Tuning an antibody Fv against a methyltransferase

A tyrosine on one strand of the target, a methyltransferase, stood out at this site because both chains of the starting antibody Fv leaned on it. All structures and binding effects described here were computed, and none was measured experimentally.

Target sequence: MNEQEITNYVLSLIPKEEKDRVFKQEYCAIGTDFIGFMETYYYLSKIIPKEYTVYDFGCAYNPQCYLFQDHAKFIAVNPEEIDGKEVFKAPNCDFYRMTTKQFLEDIYEKKEKEFAICNYVPNWYKERSIDLVKLNFQNCYTFYPS

Starting design: VH: EVQLVESGGGLVQPGGSLRLSCAASGFTLSLEQMSWVRQAPGKGLEWVSVIVSEIIITYADSVKGRFTISRHNSKNTLYLQMNSLRAEDTAVYYCARDLGFLDVWGQGTTVTVSS VL: DIVMTQSPSFLSASVGDRVTITCRASQGRKFRLAWYQQKPGKAPKLLIYAADKLHSGVPSRFSGSGSGTEFTLTISSLQPEDFATYYCQQLSTKLTLTFGQGTKLEIK

Predicted complex (target, then binder):
């Protein structure tokens, strides 16, 4: 599937009520870069075992959580920059509005079957989320071009 | 200083096996995604394999089932086990740190598969 | 699968020239595209990542750009040390890397 086909597939997984709730926000310019990252999430959803707890650091509006709705748990973390904005939440998804550092210090408890994703997270502060994810998760995928 | 050094290349007969090593210094290899890339004589670059984590490993179709990427965390070393070697596997093999692009490369080690 | 096609395959130019190398991809994402330089007998080295971001230590005469399925590497004023083979590369949807066939840049 190409990028657009995967994006359309993800959107088809989202219940109408969720689309109405989230897309009715004033800002809804989900750019190609936001939706275009779904290729990586799609692939990871097929190869991460279903019994794993999946963590997504820097989840933004979180439509990718629907790709993982058959996994044991999807834990989405994103800081205050989207304060006041709705995010997508599949039934198995818990969302934490906090920084990566805050989540790791205050919420996170290590599990045997866990996988962390840090996909296109900006290096916008000193915490450097990619470094924190690599230090705390043996099984992780990280990507941010500088 | 960040550095990668490959070793283990050599001459091998078709059907034979070799294990390549890639020693890392200046960073913790087990915290990084790592790739092997090869280059046949006079040819372009061909990606071979990546280890993203212990449960996510991907291979090029040309080597799938014959090559195995692995690493030894306490030795800070990446490996490529190559079995059932063919003449078309003749190449310089590079290891590289993989961020979706390859920011650090080793110098390469040469594998020649010939009767 | 992503198919990467570079043009030209071979380029002859003089010191001081402006040089442009093109990479076409069947599916293009600028954040997944990189450019490498390789001199004979040496490992490749990264020049440009994310289509237009200069890697640390790379001279500013190198630049990258692109939109859609077409990306370019530009050398604004060719220097003697720039004669090399250049490769584009993209991260595929299956976390594999795909390289273009290369462009050999020679002194005229």
């Amino acid at each position: 599937m190409n990028e657009q086909e995967i994006t359309n597939y993800v959107l088809s997984l989202i219940p109408k009520e969720e689309k109405d709730r989230v897309f009715k926000q004033e800002y809804c310019a989900i750019g190609t870069d936001f939706i275009g990252f779904m290729e990586t999430y799609y692939y990871l959803s097929k190869i991460i075992p279903k019994e794993y707890t999946v963590y997504d650091f820097g989840c933004a509006y979180n439509p990718q959580c629907y790709l993982f709705q058959d996994h044991a748990k999807f834990i989405a973390v994103n800081p205050e920059e989207i304060d006041g904005k709705e995010v997508f939440k599949a039934p198995n998804c818990d969302f934490y509005r906090m920084t990566t550092k805050q989540f790791l210090e205050d919420i996170y408890e290590k599990k045997e079957k866990e996988f962390a994703i840090c996909n296109y997270v900006p290096n916008w502060y000193k915490e450097r989320s990619i470094d924190l994810v690599k230090l705390n998760f043996q099984n992780c995928y990280t990507f941010y071009p500088s | 200083e960040v550095q990668l050094v490959e070793s283990g290349g050599g001459l091998v007969q078709p059907g034979g096996s070799l294990r390549l090593s890639c020693a890392a210094s200046g960073f913790t290899l087990s915290l990084e995604q790592m790739s092997w890339v090869r280059q046949a004589p006079g040819k372009g670059l061909e990606w071979v394999s990546v280890i993203v984590s212990e449960i996510i490993i991907t291979y090029a179709d040309s080597v799938k089932g014959r090559f195995t990427i692995s690493r030894h965390n306490s030795k800070n070393t990446l490996y490529l086990q190559m079995n059932s070697l063919r003449a078309e596997d003749t190449a310089v093999y590079y290891c590289a740190r993989d961020l979706g692009f390859l920011d650090v490369w080793g110098q390469g080690t040469t594998v020649t598969v010939s009767s | 699968d992503i198919v990467m096609t570079q043009s030209p395959s071979f380029l002859s130019a003089s010191v001081g020239d402006r040089v442009t190398i093109t990479c076409r991809a069947s599916q293009g994402r600028k954040f997944r595209l990189a450019w490498y330089q390789q001199k004979p007998g040496k490992a490749p080295k990264l020049l440009i990542y994310a289509a237009d971001k200069l890697h640390s230590g790379v001279p500013s005469r190198f630049s990258g750009s692109g939109s859609g399925t077409e990306f370019t590497l530009t050398i604004s004023s060719l220097q003697p040390e720039d004669f090399a083979t250049y490769y584009c590369q993209q991260l595929s949807t299956k976390l594999t890397l795909t390289f273009g066939q290369g462009t050999k840049l020679e002194i005229k």

That residue was target Tyr141, held by heavy-chain Gln33 and Val52 and light-chain Leu95. The site also offered hydrophobic surface at Tyr43, Ile47, Phe115 and Phe143, and charges at Glu39 and Lys134. Numbering is sequential along each chain, with no antibody scheme applied. Each variant was built on the best design so far, called the working design.

Honestly, the first variant, heavy-chain Ser53 to Val with light-chain Arg29 to Asp, looked like a step backward in the predictions. Ser53 in CDR-H2 had rested against target Asn139, while Arg29 in CDR-L1 had grazed target Glu3, Asp33, Gly36 and Glu39. The variant could not be placed reliably. An aspartate beside that acidic patch may have been repelled, but the two mutations were not tested separately.

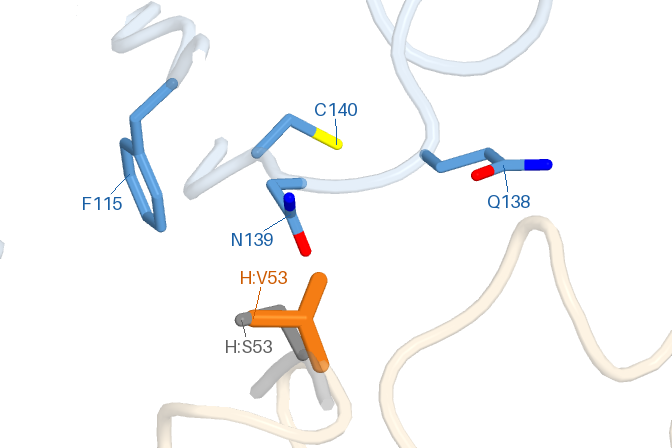
Heavy-chain Ser53 to Val, with the old side chain gray, the new one orange, and target Phe115, Gln138, Asn139 and Cys140 blue. These views use one predicted model apiece and draw its polar contacts as dashes; a bond that most other predictions lack is treated as absent in the text.

The binder bearing heavy-chain Glu54 to Thr and Ile55 to Gln was predicted to underperform the working design. In CDR-H2, Glu54 had only brushed target Gln138 and Asn139, whereas Ile55 had nestled against target Tyr52, Phe115 and Asn139. No dependable complex emerged. Polar glutamine plausibly suited those rings less well, though either mutation could have been responsible.

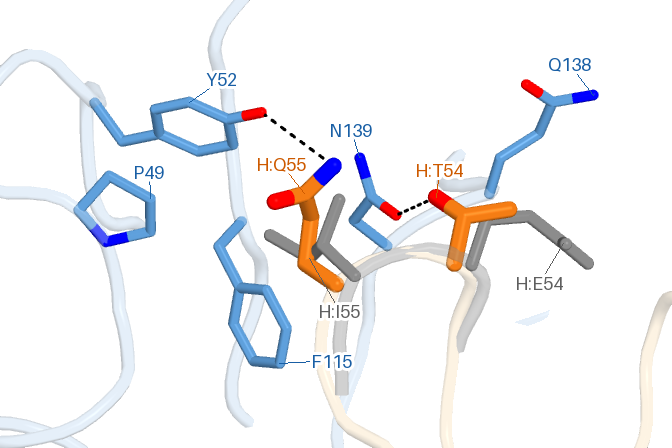
Heavy-chain Ile55 to Gln and Glu54 to Thr, near target Tyr52, Phe115, Gln138 and Asn139.

Heavy-chain Gly100 to Ala, within CDR-H3, disfavored binding in the model. The glycine had made glancing contact with target Phe143, and the variant's placement was uncertain. Perhaps there was no room for a methyl group, or the loop needed glycine's backbone freedom.

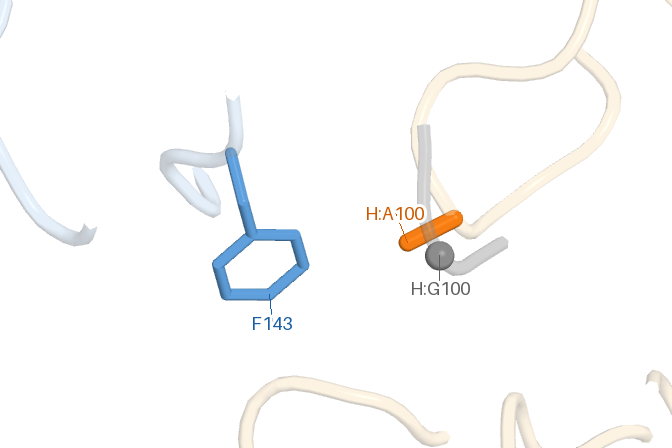
Heavy-chain Gly100 to Ala, beside target Phe143.

With heavy-chain Val52 to Ile and light-chain Gly28 to Ala, predicted affinity increased greatly, and both mutations entered the working design. Ile52 in CDR-H2 lay against target Tyr141, as valine had, while position 28 in CDR-L1 made no lasting target contact before or after. Isoleucine's extra carbon may have covered the ring more fully, although this pair alone could not assign the credit.

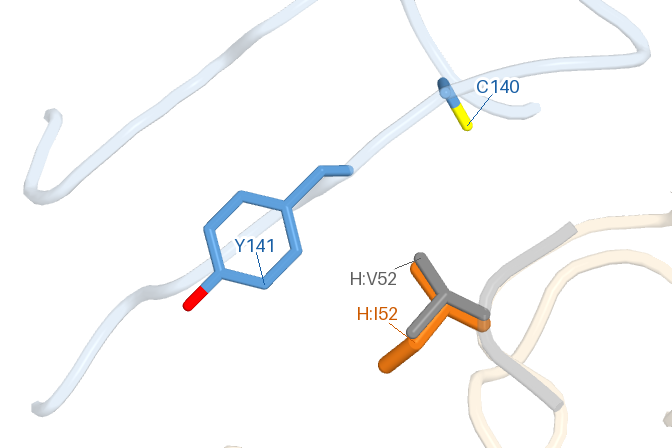
Heavy-chain Val52 to Ile, with target Cys140 and Tyr141.

The variant combining heavy-chain Glu32 to Tyr and light-chain Leu91 to Ile looked like a big step backward in modelled binding. Glu32 in CDR-H1 had formed a salt bridge with target Lys134, and Leu91 in CDR-L3 had pressed on target Phe143. No trustworthy arrangement was found. Losing the charge pair was a likely cost, and moving leucine's branch nearer the backbone may have added to it.

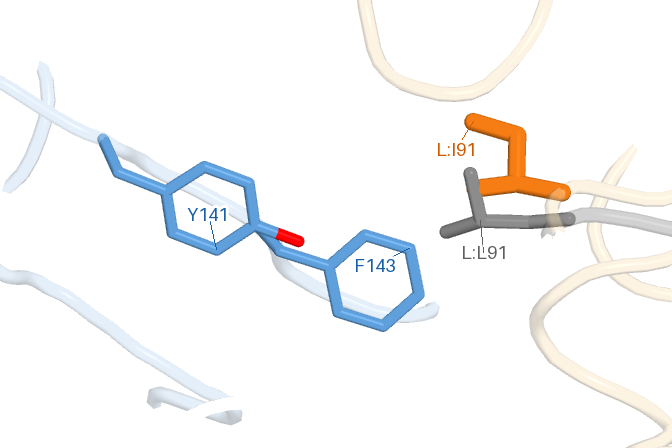
Light-chain Leu91 to Ile, near target Tyr141 and Phe143.

The binder bearing the reversion of heavy-chain Ile52 to Val fell far below the working design in the predictions. Ile52 had sat against target Tyr141, and with valine the complex was no longer well defined. Because light-chain Ala28 stayed in place, this variant isolated the isoleucine as important to the earlier gain, presumably through a closer fit to the ring.

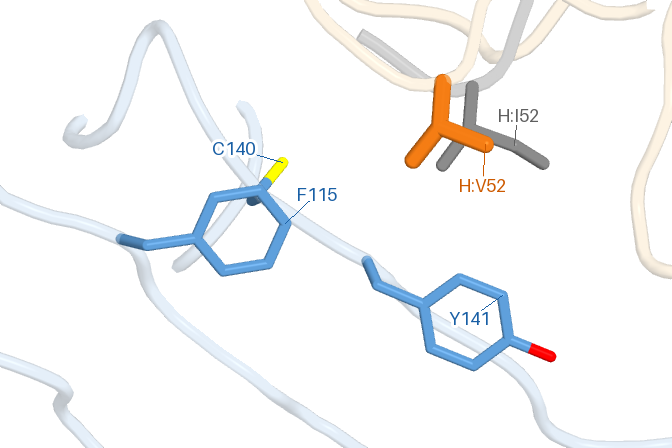
Heavy-chain Ile52 to Val, with target Phe115, Cys140 and Tyr141.

Heavy-chain Ile55 to Thr strongly disfavored predicted binding. The isoleucine had contacted target Tyr52, Phe115 and Asn139, while threonine's contacts could not be assigned. Threonine keeps the branched shape but is shorter and carries a hydroxyl, which suggested that this aromatic patch needed hydrophobic bulk.

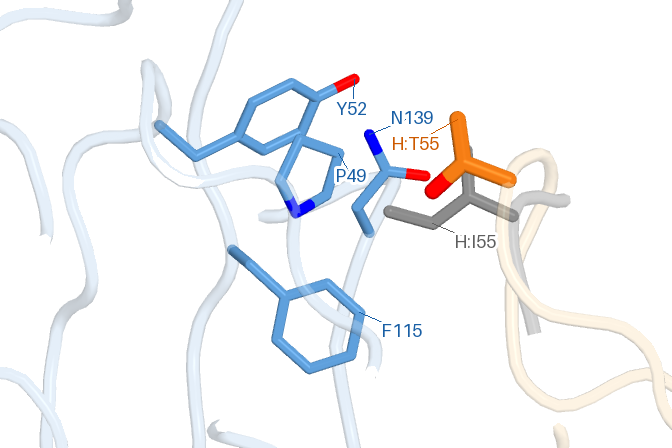
Heavy-chain Ile55 to Thr, beside target Pro49, Tyr52, Phe115 and Asn139.

For the variant with heavy-chain Leu31 to Tyr and Ser53 to Tyr, computed affinity decreased sharply. Leu31 in CDR-H1 had lain along target Lys134 and Leu135, and Ser53 against target Asn139. The model settled on no convincing complex, and either new ring might have crowded the interface. Both variants that enlarged Ser53 lost ground, but each carried a second mutation.

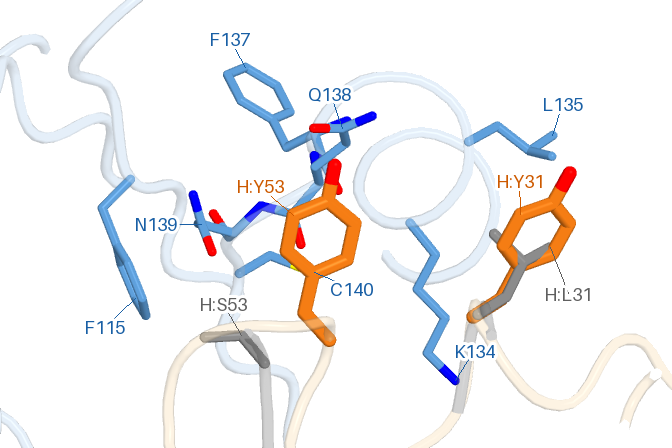
Heavy-chain Ser53 to Tyr and Leu31 to Tyr, laid onto the earlier design's pose, with target Lys134, Leu135 and Asn139.

Honestly, the heavy-chain Ile56 to Gln mutant looked like a step backward for predicted binding. This CDR-H2 isoleucine had spanned target Ile47 and Phe115, and glutamine kept only Ile47. Elsewhere, light-chain Leu95 picked up target Thr40 and Leu44, while light-chain Tyr49 lost its hydrogen bond to target Ser146. The new packing apparently did not make up for those losses and an amide on a greasy surface.

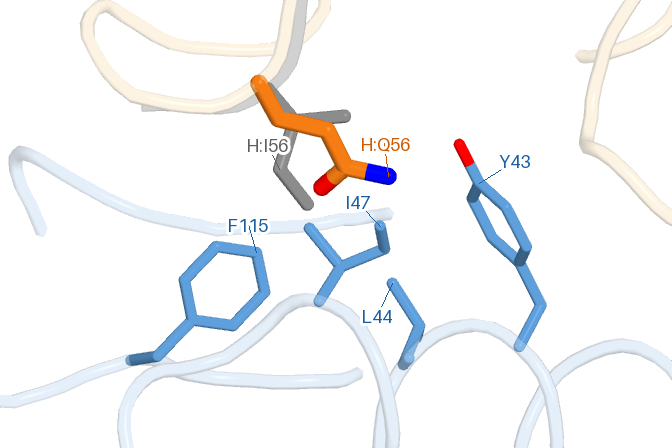
Heavy-chain Ile56 to Gln, near target Tyr43, Leu44, Ile47 and Phe115.

The binder bearing heavy-chain Gly100 to Val was predicted to underperform the working design by a wide margin. Glycine had just skimmed target Phe143, and valine, like alanine, left the binding geometry unresolved. That again pointed to tight space or a backbone shape that tolerated side chains poorly.

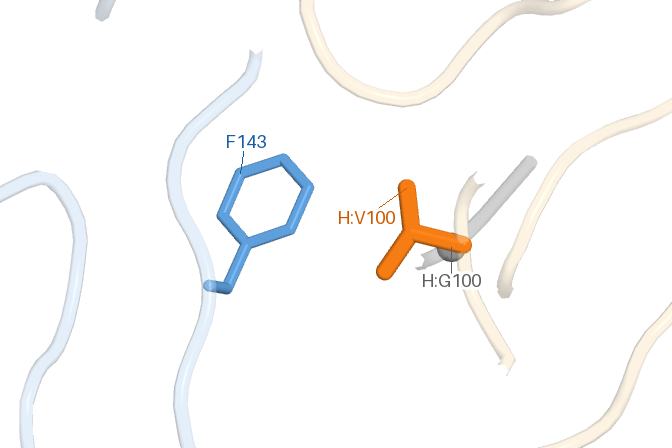
Heavy-chain Gly100 to Val, beside target Phe143.

Light-chain Thr93 to Phe, within CDR-L3, favored binding in the model and was carried forward. Both side chains leaned on target Glu39, and the broader ring may have covered more of that helix's surface. Meanwhile, heavy-chain Leu31 eased off target Lys134, and light-chain Tyr49 lost its hydrogen bond to target Ser146, so the contacts alone did not explain the gain.

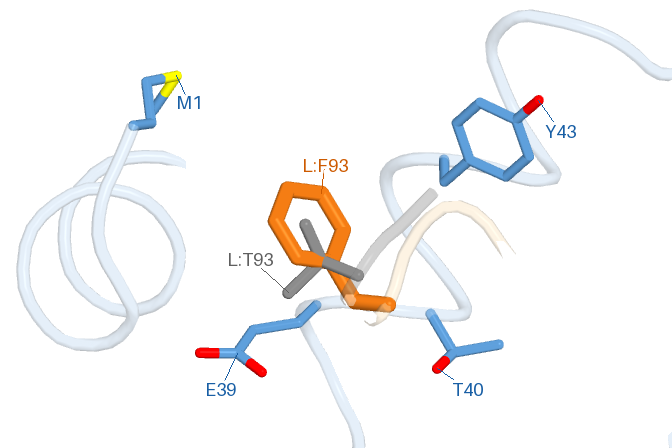
Light-chain Thr93 to Phe, with target Met1, Glu39, Thr40 and Tyr43.

The light-chain Leu91 to Tyr variant's predicted affinity decreased steeply. Leucine had fitted against target Phe143, and tyrosine gave no credible bound structure. Aromatic rings can pair well, but this longer, stiffer side chain probably did not fit the available space.

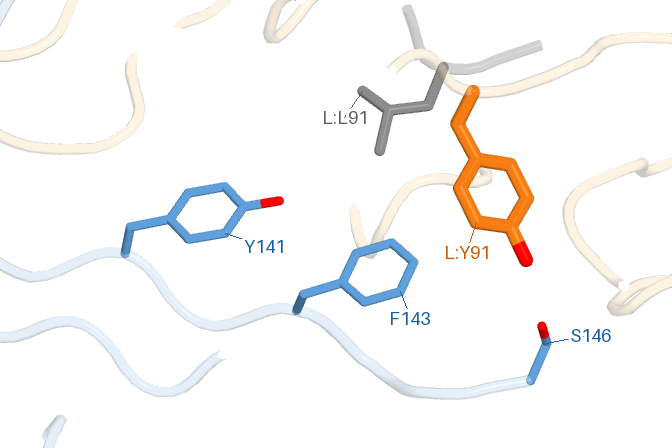
Light-chain Leu91 to Tyr, near target Tyr141, Phe143 and Ser146.

The heavy-chain Leu31 to Arg mutant looked like an improvement in predicted binding and became the working design. By then leucine only brushed target Lys134 and Leu135, whereas arginine settled against both, and heavy-chain Glu32 gained packing against that lysine. A positive residue beside a lysine might seem odd, but arginine's long stem could have supplied the contact while its charged tip reached toward solvent.

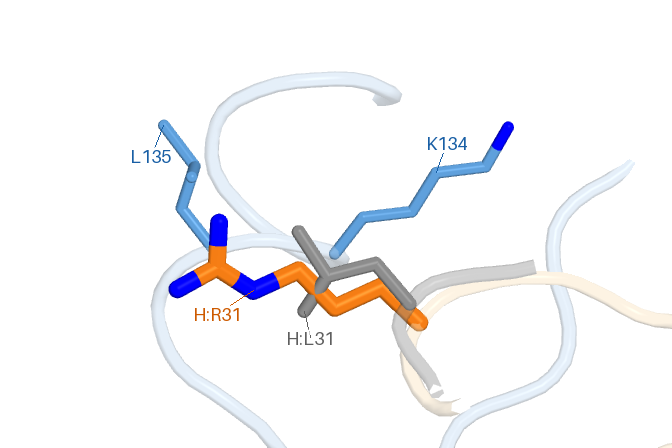
Heavy-chain Leu31 to Arg, with target Lys134 and Leu135.

The binder bearing heavy-chain Ile56 to Tyr badly underperformed the working design in the predictions. Isoleucine had bridged target Ile47 and Phe115, and the tyrosine variant could not be positioned with confidence. Taken with the glutamine result, this suggested a preference for a compact, fully nonpolar side chain.

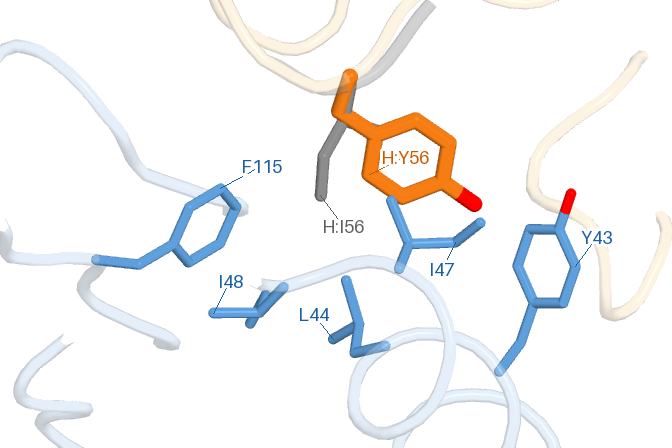
Heavy-chain Ile56 to Tyr, near target Tyr43, Leu44, Ile47, Ile48 and Phe115.

The best design overall carried heavy-chain Leu31 to Arg and Val52 to Ile, plus light-chain Gly28 to Ala and Thr93 to Phe. It was predicted to bind far better than the start, with moderate confidence in the modelled interface.

Final design: VH: EVQLVESGGGLVQPGGSLRLSCAASGFTLSREQMSWVRQAPGKGLEWVSVIISEIIITYADSVKGRFTISRHNSKNTLYLQMNSLRAEDTAVYYCARDLGFLDVWGQGTTVTVSS VL: DIVMTQSPSFLSASVGDRVTITCRASQARKFRLAWYQQKPGKAPKLLIYAADKLHSGVPSRFSGSGSGTEFTLTISSLQPEDFATYYCQQLSFKLTLTFGQGTKLEIK

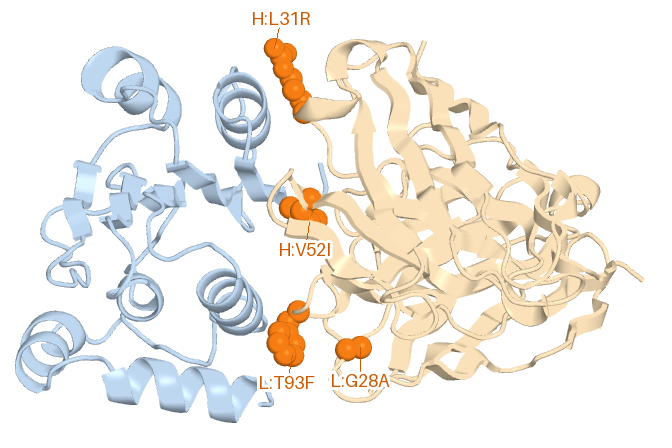
The whole final complex, with the target pale blue, the binder pale orange, and side chains that differ from the start as orange spheres.

For this target, the predictions favored closely fitted aliphatic side chains against aromatic surface. Heavy-chain Ile52 covered target Tyr141, heavy-chain Ile55 and Ile56 shared the patch around target Phe115, and light-chain Leu91 met target Phe143. Light-chain Leu95, never varied, lay against target Tyr43 and Tyr141. Larger residues were favored at light-chain 93, where phenylalanine ended up against target Glu39 and Tyr43, and at heavy-chain 31, where arginine reached target Lys134 and Leu135.

The favored design also kept complementary charges, with heavy-chain Glu32 paired to target Lys134, light-chain Arg29 to target Glu3 and Glu39, and light-chain Arg32 to target Glu39. Heavy-chain Ser53 stayed small and hydrogen-bonded to target Asn139, though none of these polar residues was tested alone. The predictions argued against adding a side chain at heavy-chain Gly100, shortening heavy-chain Ile52, making heavy-chain Ile55 or Ile56 polar, or putting tyrosine at heavy-chain 56 or light-chain 91.